The target was nuclear transcription factor Y subunit B-3 from Nicotiana.

Target sequence: MADSDNESGGHNAGNEGSTREQDRFLPIANVSRIMKKALPANAKISKDAKETVQECVSEFISFITGEASDKCQREKRKTINGDDLLWAMTTLGFEEYVEPLKIYLAKYREMEG

Starting binder: MSIKEELLEVLDKAEETVYDFAKEAVEKLEERGFENEEDVEIIIALATSKFIKHLKKIVRNAQ

Co-folded model of the target and the binder:
Amino acid sequence: MADSDNESGGHNAGNEGSTREQDRFLPIANVSRIMKKALPANAKISKDAKETVQECVSEFISFITGEASDKCQREKRKTINGDDLLWAMTTLGFEEYVEPLKIYLAKYREMEG
Amino acid sequence: MSIKEELLEVLDKAEETVYDFAKEAVEKLEERGFENEEDVEIIIALATSKFIKHLKKIVRNAQ
Repeated sequence: MADSDNESGGHNAGNEGSTREQDRFLPIANVSRIMKKALPANAKISKDAKETVQECVSEFISFITGEASDKCQREKRKTINGDDLLWAMTTLGFEEYVEPLKIYLAKYREMEG
Repeated sequence: MSIKEELLEVLDKAEETVYDFAKEAVEKLEERGFENEEDVEIIIALATSKFIKHLKKIVRNAQ
């Protein structure tokens, strides 16, 4: 099977980047209800696996929404908006998530007119 | 099926339902209120999707 080799060179060579992250222990939280809606009725996934993912996702969402809520409280505003969440993600070190979201929101708002 | 494969399967299913996670988060914060609930749900869902992709990378690299 002949294939074109792209020697464009801009390849990411970091092959151990993931090992620097906290990848051994994930907190456990109450995400099980949400995960049950996603899984087939005959899911055979172990309870420990589901609980682990549930905890991580729940903790992430609570982390960014809690920071956004704190920002609103400090500014004496009653409602959270999308900019509060984007600010929270930047503040908490998830800035790499923010730019794609800003681009998406800008396009979405343009289409709504 | 290994535990790694089970975790990846669960993560794939979670990624398919990120809007359910976002709706749950909005419901938990209902007392505070939201200026534009749809924007908030979209932002939470997309951020959660990127977080799940990150978790999958961690799981794939684990022993």

All structures and outcomes here came from computational prediction, not from an assay.

The first trial, p.Leu11Ala + p.Phe34Leu + p.Lys50Val, sharply lowered predicted affinity, leaving no reliable pose. The binder's first helix had touched target Val53 through Leu11, its loop had met target Ile80 through Phe34, and its second helix had reached target Tyr97 and Pro100 through Lys50. Each side chain shrank, plausibly loosening the packing, but their effects could not be separated.

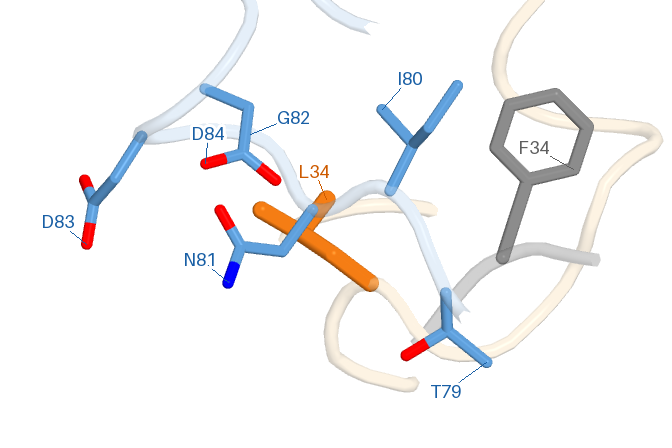
Here p.Phe34Leu is overlaid on the earlier pose near target Ile80 and Asn81, with the old side chain gray, the new one orange and target residues blue. Each close-up shows one of several predicted models, with close polar atoms joined by dashes; the text goes by what most predictions agree on, which may be fewer bonds.

The p.Val10Gln substitution badly hurt modelled binding. Val10, in the first helix, had rested against target Lys50 and Val53. The variant could not be placed with confidence, which suggested that a longer, polar side chain fitted this spot poorly.

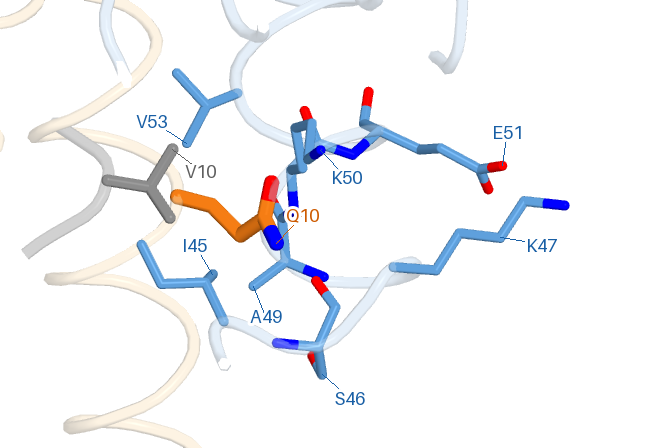
The p.Val10Gln variant is overlaid on the earlier pose near target Ala49, Lys50 and Val53.

With p.Glu35Asn + p.Ile44Lys + p.Phe51Glu, predicted binding fell steeply and the pose became uncertain. Loop residue Glu35 had hydrogen-bonded to target Ile80 and Asn81. In the second helix, Ile44 had contacted target Ile61, Thr65 and Leu85, while Phe51 met target Cys56, Val57 and Phe60. Placing charges against these largely nonpolar surfaces was a likely cost.

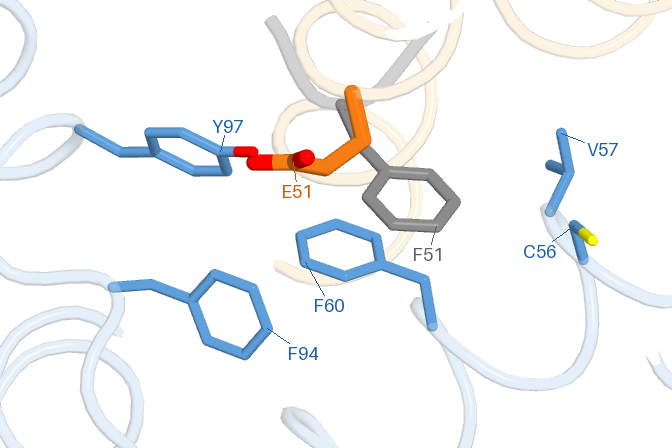
The p.Phe51Glu substitution is shown on the earlier pose beside target Cys56, Val57 and Phe60.

On its own, p.Phe51Val made the binder far inferior to the baseline in the model, again without a dependable pose. Valine kept the position hydrophobic, so that property was evidently insufficient. The site beside target Phe60 probably needed the reach or flat face of a ring.

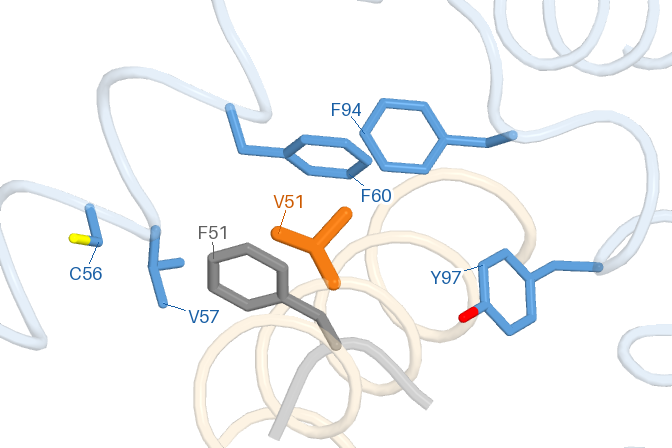
Target Cys56, Val57, Phe60, Phe94 and Tyr97 surround p.Phe51Val.

Next, p.Leu29Tyr greatly reduced expected affinity. Leu29, late in the first helix, had lain against target Thr65. A rigid phenol may have been too bulky there, although no trustworthy complex emerged to confirm a clash.

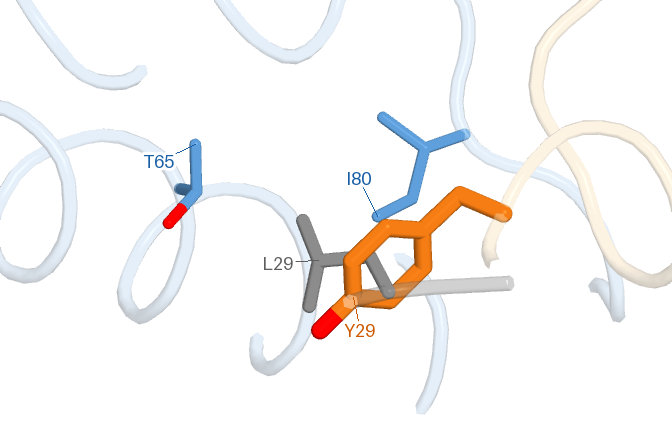
The p.Leu29Tyr variant is superposed on the earlier pose by target Thr65 and Ile80.

The p.Gly33Asp + p.Glu38Leu + p.Asp39Asn combination was very damaging to predicted binding and gave no convincing pose. In the loop, Gly33 had made a backbone hydrogen bond with target Ile80, and Glu38 had bonded to target Tyr108. Asp39, starting the second helix, had formed a salt bridge with target Arg109. Losing that charge pair or glycine's flexibility could have contributed.

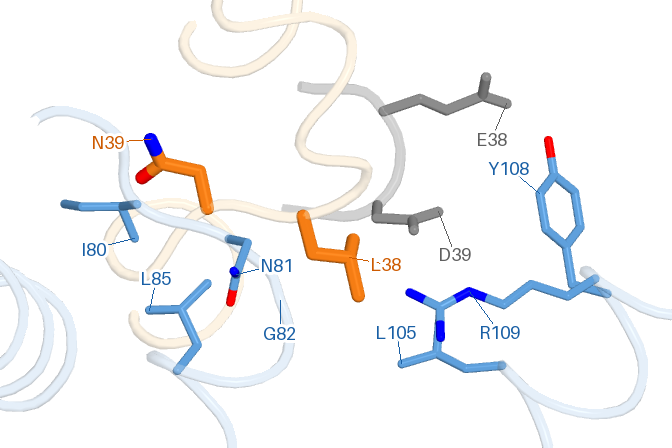
Both p.Glu38Leu and p.Asp39Asn are shown on the earlier pose near target Leu105, Tyr108 and Arg109.

Under p.Lys13Glu + p.Phe34Ala + p.Ile52Lys, computed binding dropped drastically, with no clear placement on the target. Lys13 in the first helix had lacked a consistent partner. The likelier causes were removing the Phe34 ring from target Ile80 and putting a charge where Ile52, in the second helix, had met target Val57.

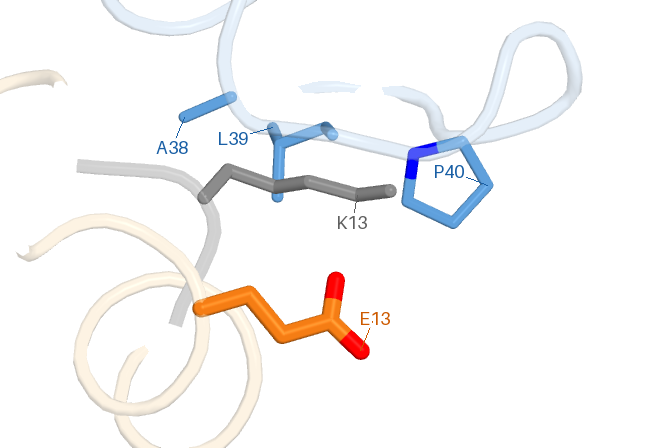
The p.Lys13Glu substitution appears beside target Ala38, Leu39 and Pro40.

The p.Lys28Phe substitution made the binder superior to the baseline in predicted binding, and it was carried forward. Lys28, in the first helix, had made no lasting contact, whereas phenylalanine lay against target Arg24, Phe25, Leu26 and Pro27. Along the same helix, Thr17 and Asp20 gained contact with target Ile34, although the binder's Gly33 lost its backbone bond. Either the new packing or removal of a positive charge near target Arg24 could have helped.

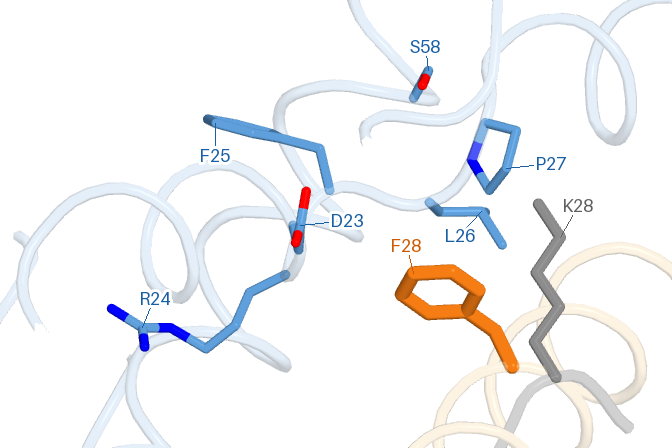
The p.Lys28Phe substitution is drawn with target Arg24, Phe25, Leu26 and Pro27.

From this baseline, p.Phe28Val left predicted affinity essentially unchanged and was not kept. Valine reached only target Phe25, while the binder's Leu29 also picked up Phe25 and its Glu24 gained target Leu26 and Asn30. Those neighbours may have compensated, and the ring appeared dispensable.

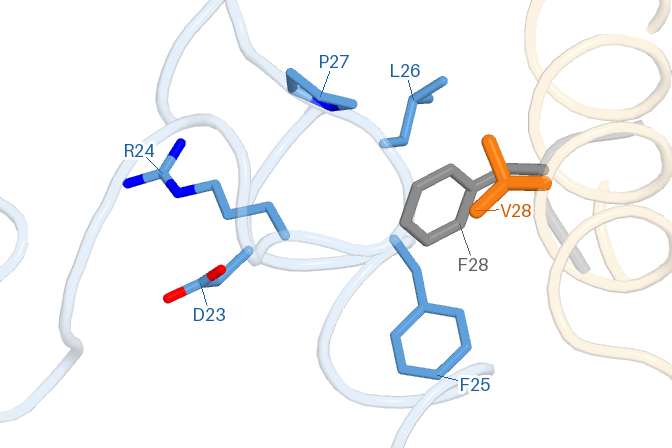
Target Asp23 through Pro27 are shown around p.Phe28Val.

The p.Leu7Ile + p.Glu24Gln + p.Phe28Leu set, all in the first helix, was roughly neutral for modelled binding, so the baseline stood. Ile7 still touched target Ala49, and Leu28 covered target Phe25 and Leu26. Gln24 gave up the salt bridge to target Arg33 but hydrogen-bonded to it instead, suggesting that a neutral polar group could serve.

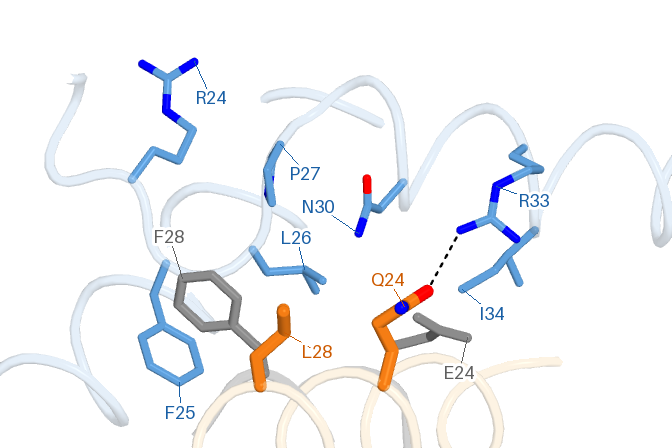
The p.Phe28Leu and p.Glu24Gln substitutions appear with target Phe25, Leu26, Asn30, Arg33 and Ile34.

With p.Met1Trp + p.Glu9Arg + p.Arg32Tyr, expected binding went far down. At the N-terminus, Trp1 lost methionine's contact with target Lys44, while Arg9 still touched target Ile45. Arg32, ending the first helix, had bonded to the backbone of target Asp23, but tyrosine lay against target Ile80 instead. Nearby, the binder's Phe34 lost target Ser69, Gln73 and Lys78. Tyrosine may have displaced it, though this was not tested separately.

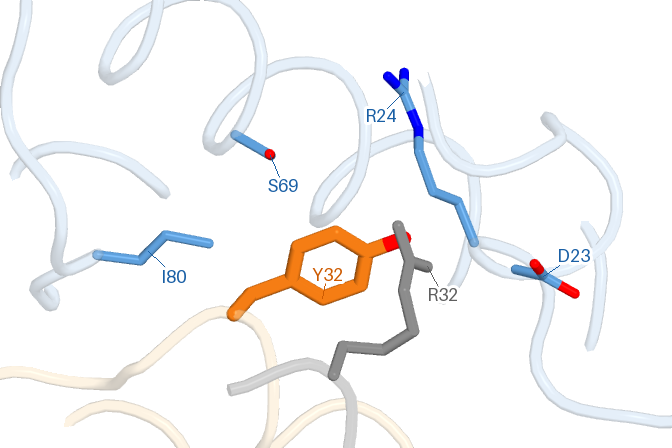
For p.Arg32Tyr, the old binder is overlaid on the new pose near target Asp23, Arg24, Ser69 and Ile80.

The p.Ile3Val + p.Phe28Val + p.Glu38Leu variant was predicted to be on par with the baseline and was set aside. Ile3 had only grazed the target, and Val28 again met target Phe25. Leu38 lay against target Tyr108 and removed a negative charge near target Glu112, with no net gain for the set. Its tolerance here pointed toward p.Gly33Asp or p.Asp39Asn in the earlier loss, albeit on a different baseline.

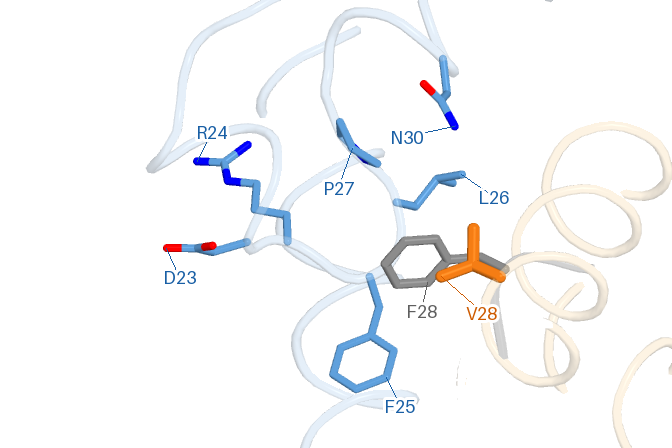
The p.Phe28Val substitution is shown with target Arg24, Phe25, Leu26 and Asn30.

Introducing p.Glu9Asn + p.Phe28Glu + p.Glu37Ala kept computed affinity about level, and the baseline stayed. Asn9 lost target Ile45, and Glu28 had no stable partner. In the loop, Ala37 preserved glutamate's backbone bond to target Ile80, an interaction that needed no long side chain. Since even glutamate was tolerated at position 28, the earlier gain may have owed more to removing lysine than to adding a ring.

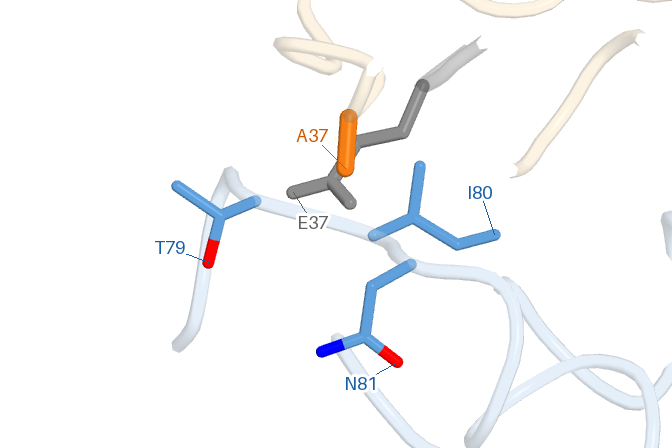
The p.Glu37Ala substitution sits beside target Thr79, Ile80 and Asn81.

The p.Glu37Asp + p.Lys50Met + p.Phe51His combination helped predicted binding and became the baseline. Asp37 retained the backbone bond to target Ile80. Lys50 had by then touched only target Tyr97, whereas methionine also reached Pro100, Leu101 and Tyr104, as suited a flexible, uncharged chain on a hydrophobic surface. His51 lost target Cys56 but kept a ring against Phe60, Phe94 and Tyr97, and hydrogen-bonded to that tyrosine as the binder's His54 ceased to. No single substitution could be credited.

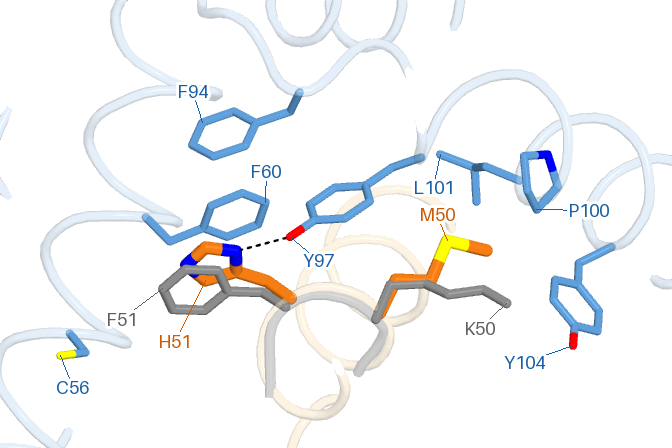
The p.Phe51His and p.Lys50Met substitutions are drawn with target Phe60, Phe94, Tyr97, Pro100, Leu101 and Tyr104.

With p.Leu7Phe + p.Arg32Gln + p.Leu55Met, modelled binding stayed about where it was, and none was retained. Phe7 added target Val53 to the Ala49 and Thr52 contacts of leucine. Met55, in the second helix, settled against target Cys56, which leucine had only brushed. Gln32 remained beside target Asp23 but lost the hydrogen bond, so the gains may have been offset or simply unimportant.

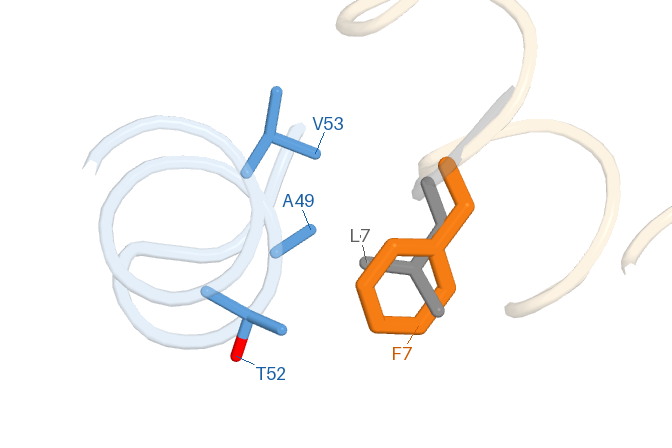
The p.Leu7Phe substitution faces target Ala49, Thr52 and Val53.

The p.Leu11Phe + p.Phe21Leu + p.Thr48Val variant outperformed the baseline in predicted binding and replaced it. In the first helix, Phe11 kept the contact with target Val53, while Leu21 retained target Val31 and Ile34 but gave up Met35, Val57 and Ile61. In the second, Val48 met target Phe60 and Ile61 as threonine had. Replacing a hydroxyl with a methyl on that nonpolar surface was chemically sensible, but the contacts alone did not explain the gain.

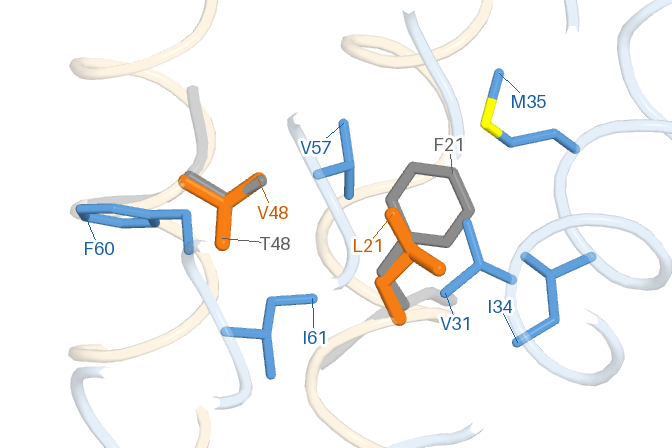
The p.Phe21Leu and p.Thr48Val substitutions appear with target Val31, Ile34, Met35, Val57, Phe60 and Ile61.

Introducing p.Leu7Trp + p.Ala14Tyr + p.Asp37Asn lowered predicted affinity severely, and the set was dropped. Trp7 kept target Ala49 and Thr52. Ala14, in the first helix, had sat against target Met35, whereas tyrosine contacted target Val53, Gln54 and Val57. Asn37 lost the backbone bond to target Ile80. The added bulk may have shifted the binder, though the loop substitution could also have mattered.

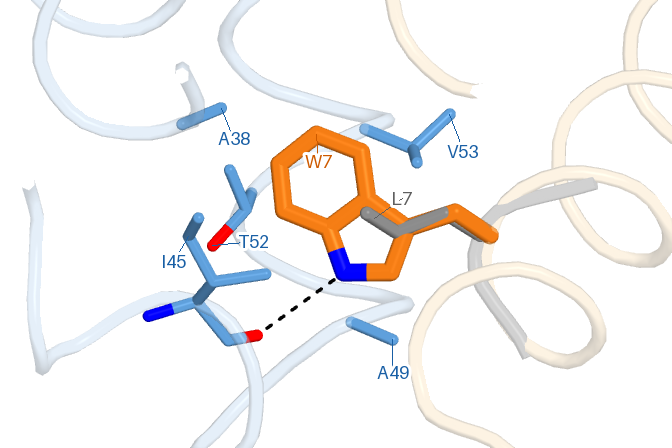
For p.Leu7Trp, the old binder is superposed on the new pose near target Ile45, Ala49, Thr52 and Val53.

The best design carried p.Leu11Phe + p.Phe21Leu + p.Lys28Phe + p.Glu37Asp + p.Thr48Val + p.Lys50Met + p.Phe51His. It had a confidently modelled interface and was predicted to bind far better than the start.

Final binder: MSIKEELLEVFDKAEETVYDLAKEAVEFLEERGFENDEDVEIIIALAVSMHIKHLKKIVRNAQ

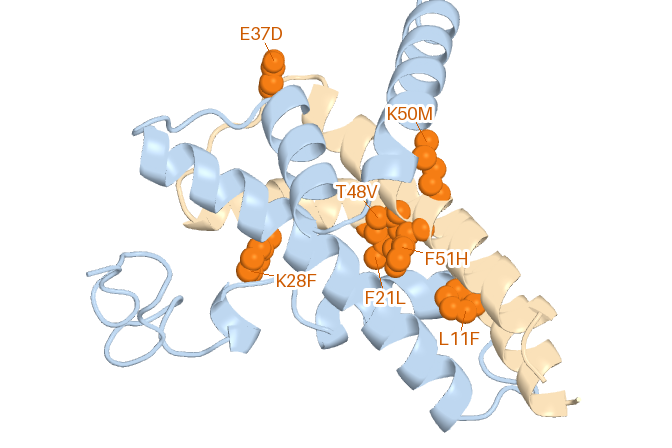
The whole final complex shows the target in pale blue, the binder in pale orange and side chains differing from the start as orange spheres.

Overall, the predictions favored two helices presenting well-fitted, mostly nonpolar side chains. In the first, single substitutions supported valine over glutamine at binder position 10, against target Ile45, Ala49 and Val53, and leucine over tyrosine at 29, against target Thr65 and Ile80. Position 28 did better with phenylalanine than lysine but accepted varied replacements. In the second helix, position 51 favored a ring against target Phe60, Phe94 and Tyr97.

Evidence from combined substitutions was less direct. It favored Phe11, Leu21, Val48 and Met50 in the binder, with hydrophobic residues kept at 44 and 52 against target Leu85 and Val57. It also supported preserving the binder's Phe34, the loop's backbone bonds to target Ile80, and the salt bridge from Asp39 to target Arg109. The predictions argued against charges on the hydrophobic face, shrinking positions 34 or 51, and probably tyrosine at 14 or 32. Extra contacts alone did not reliably improve expected binding.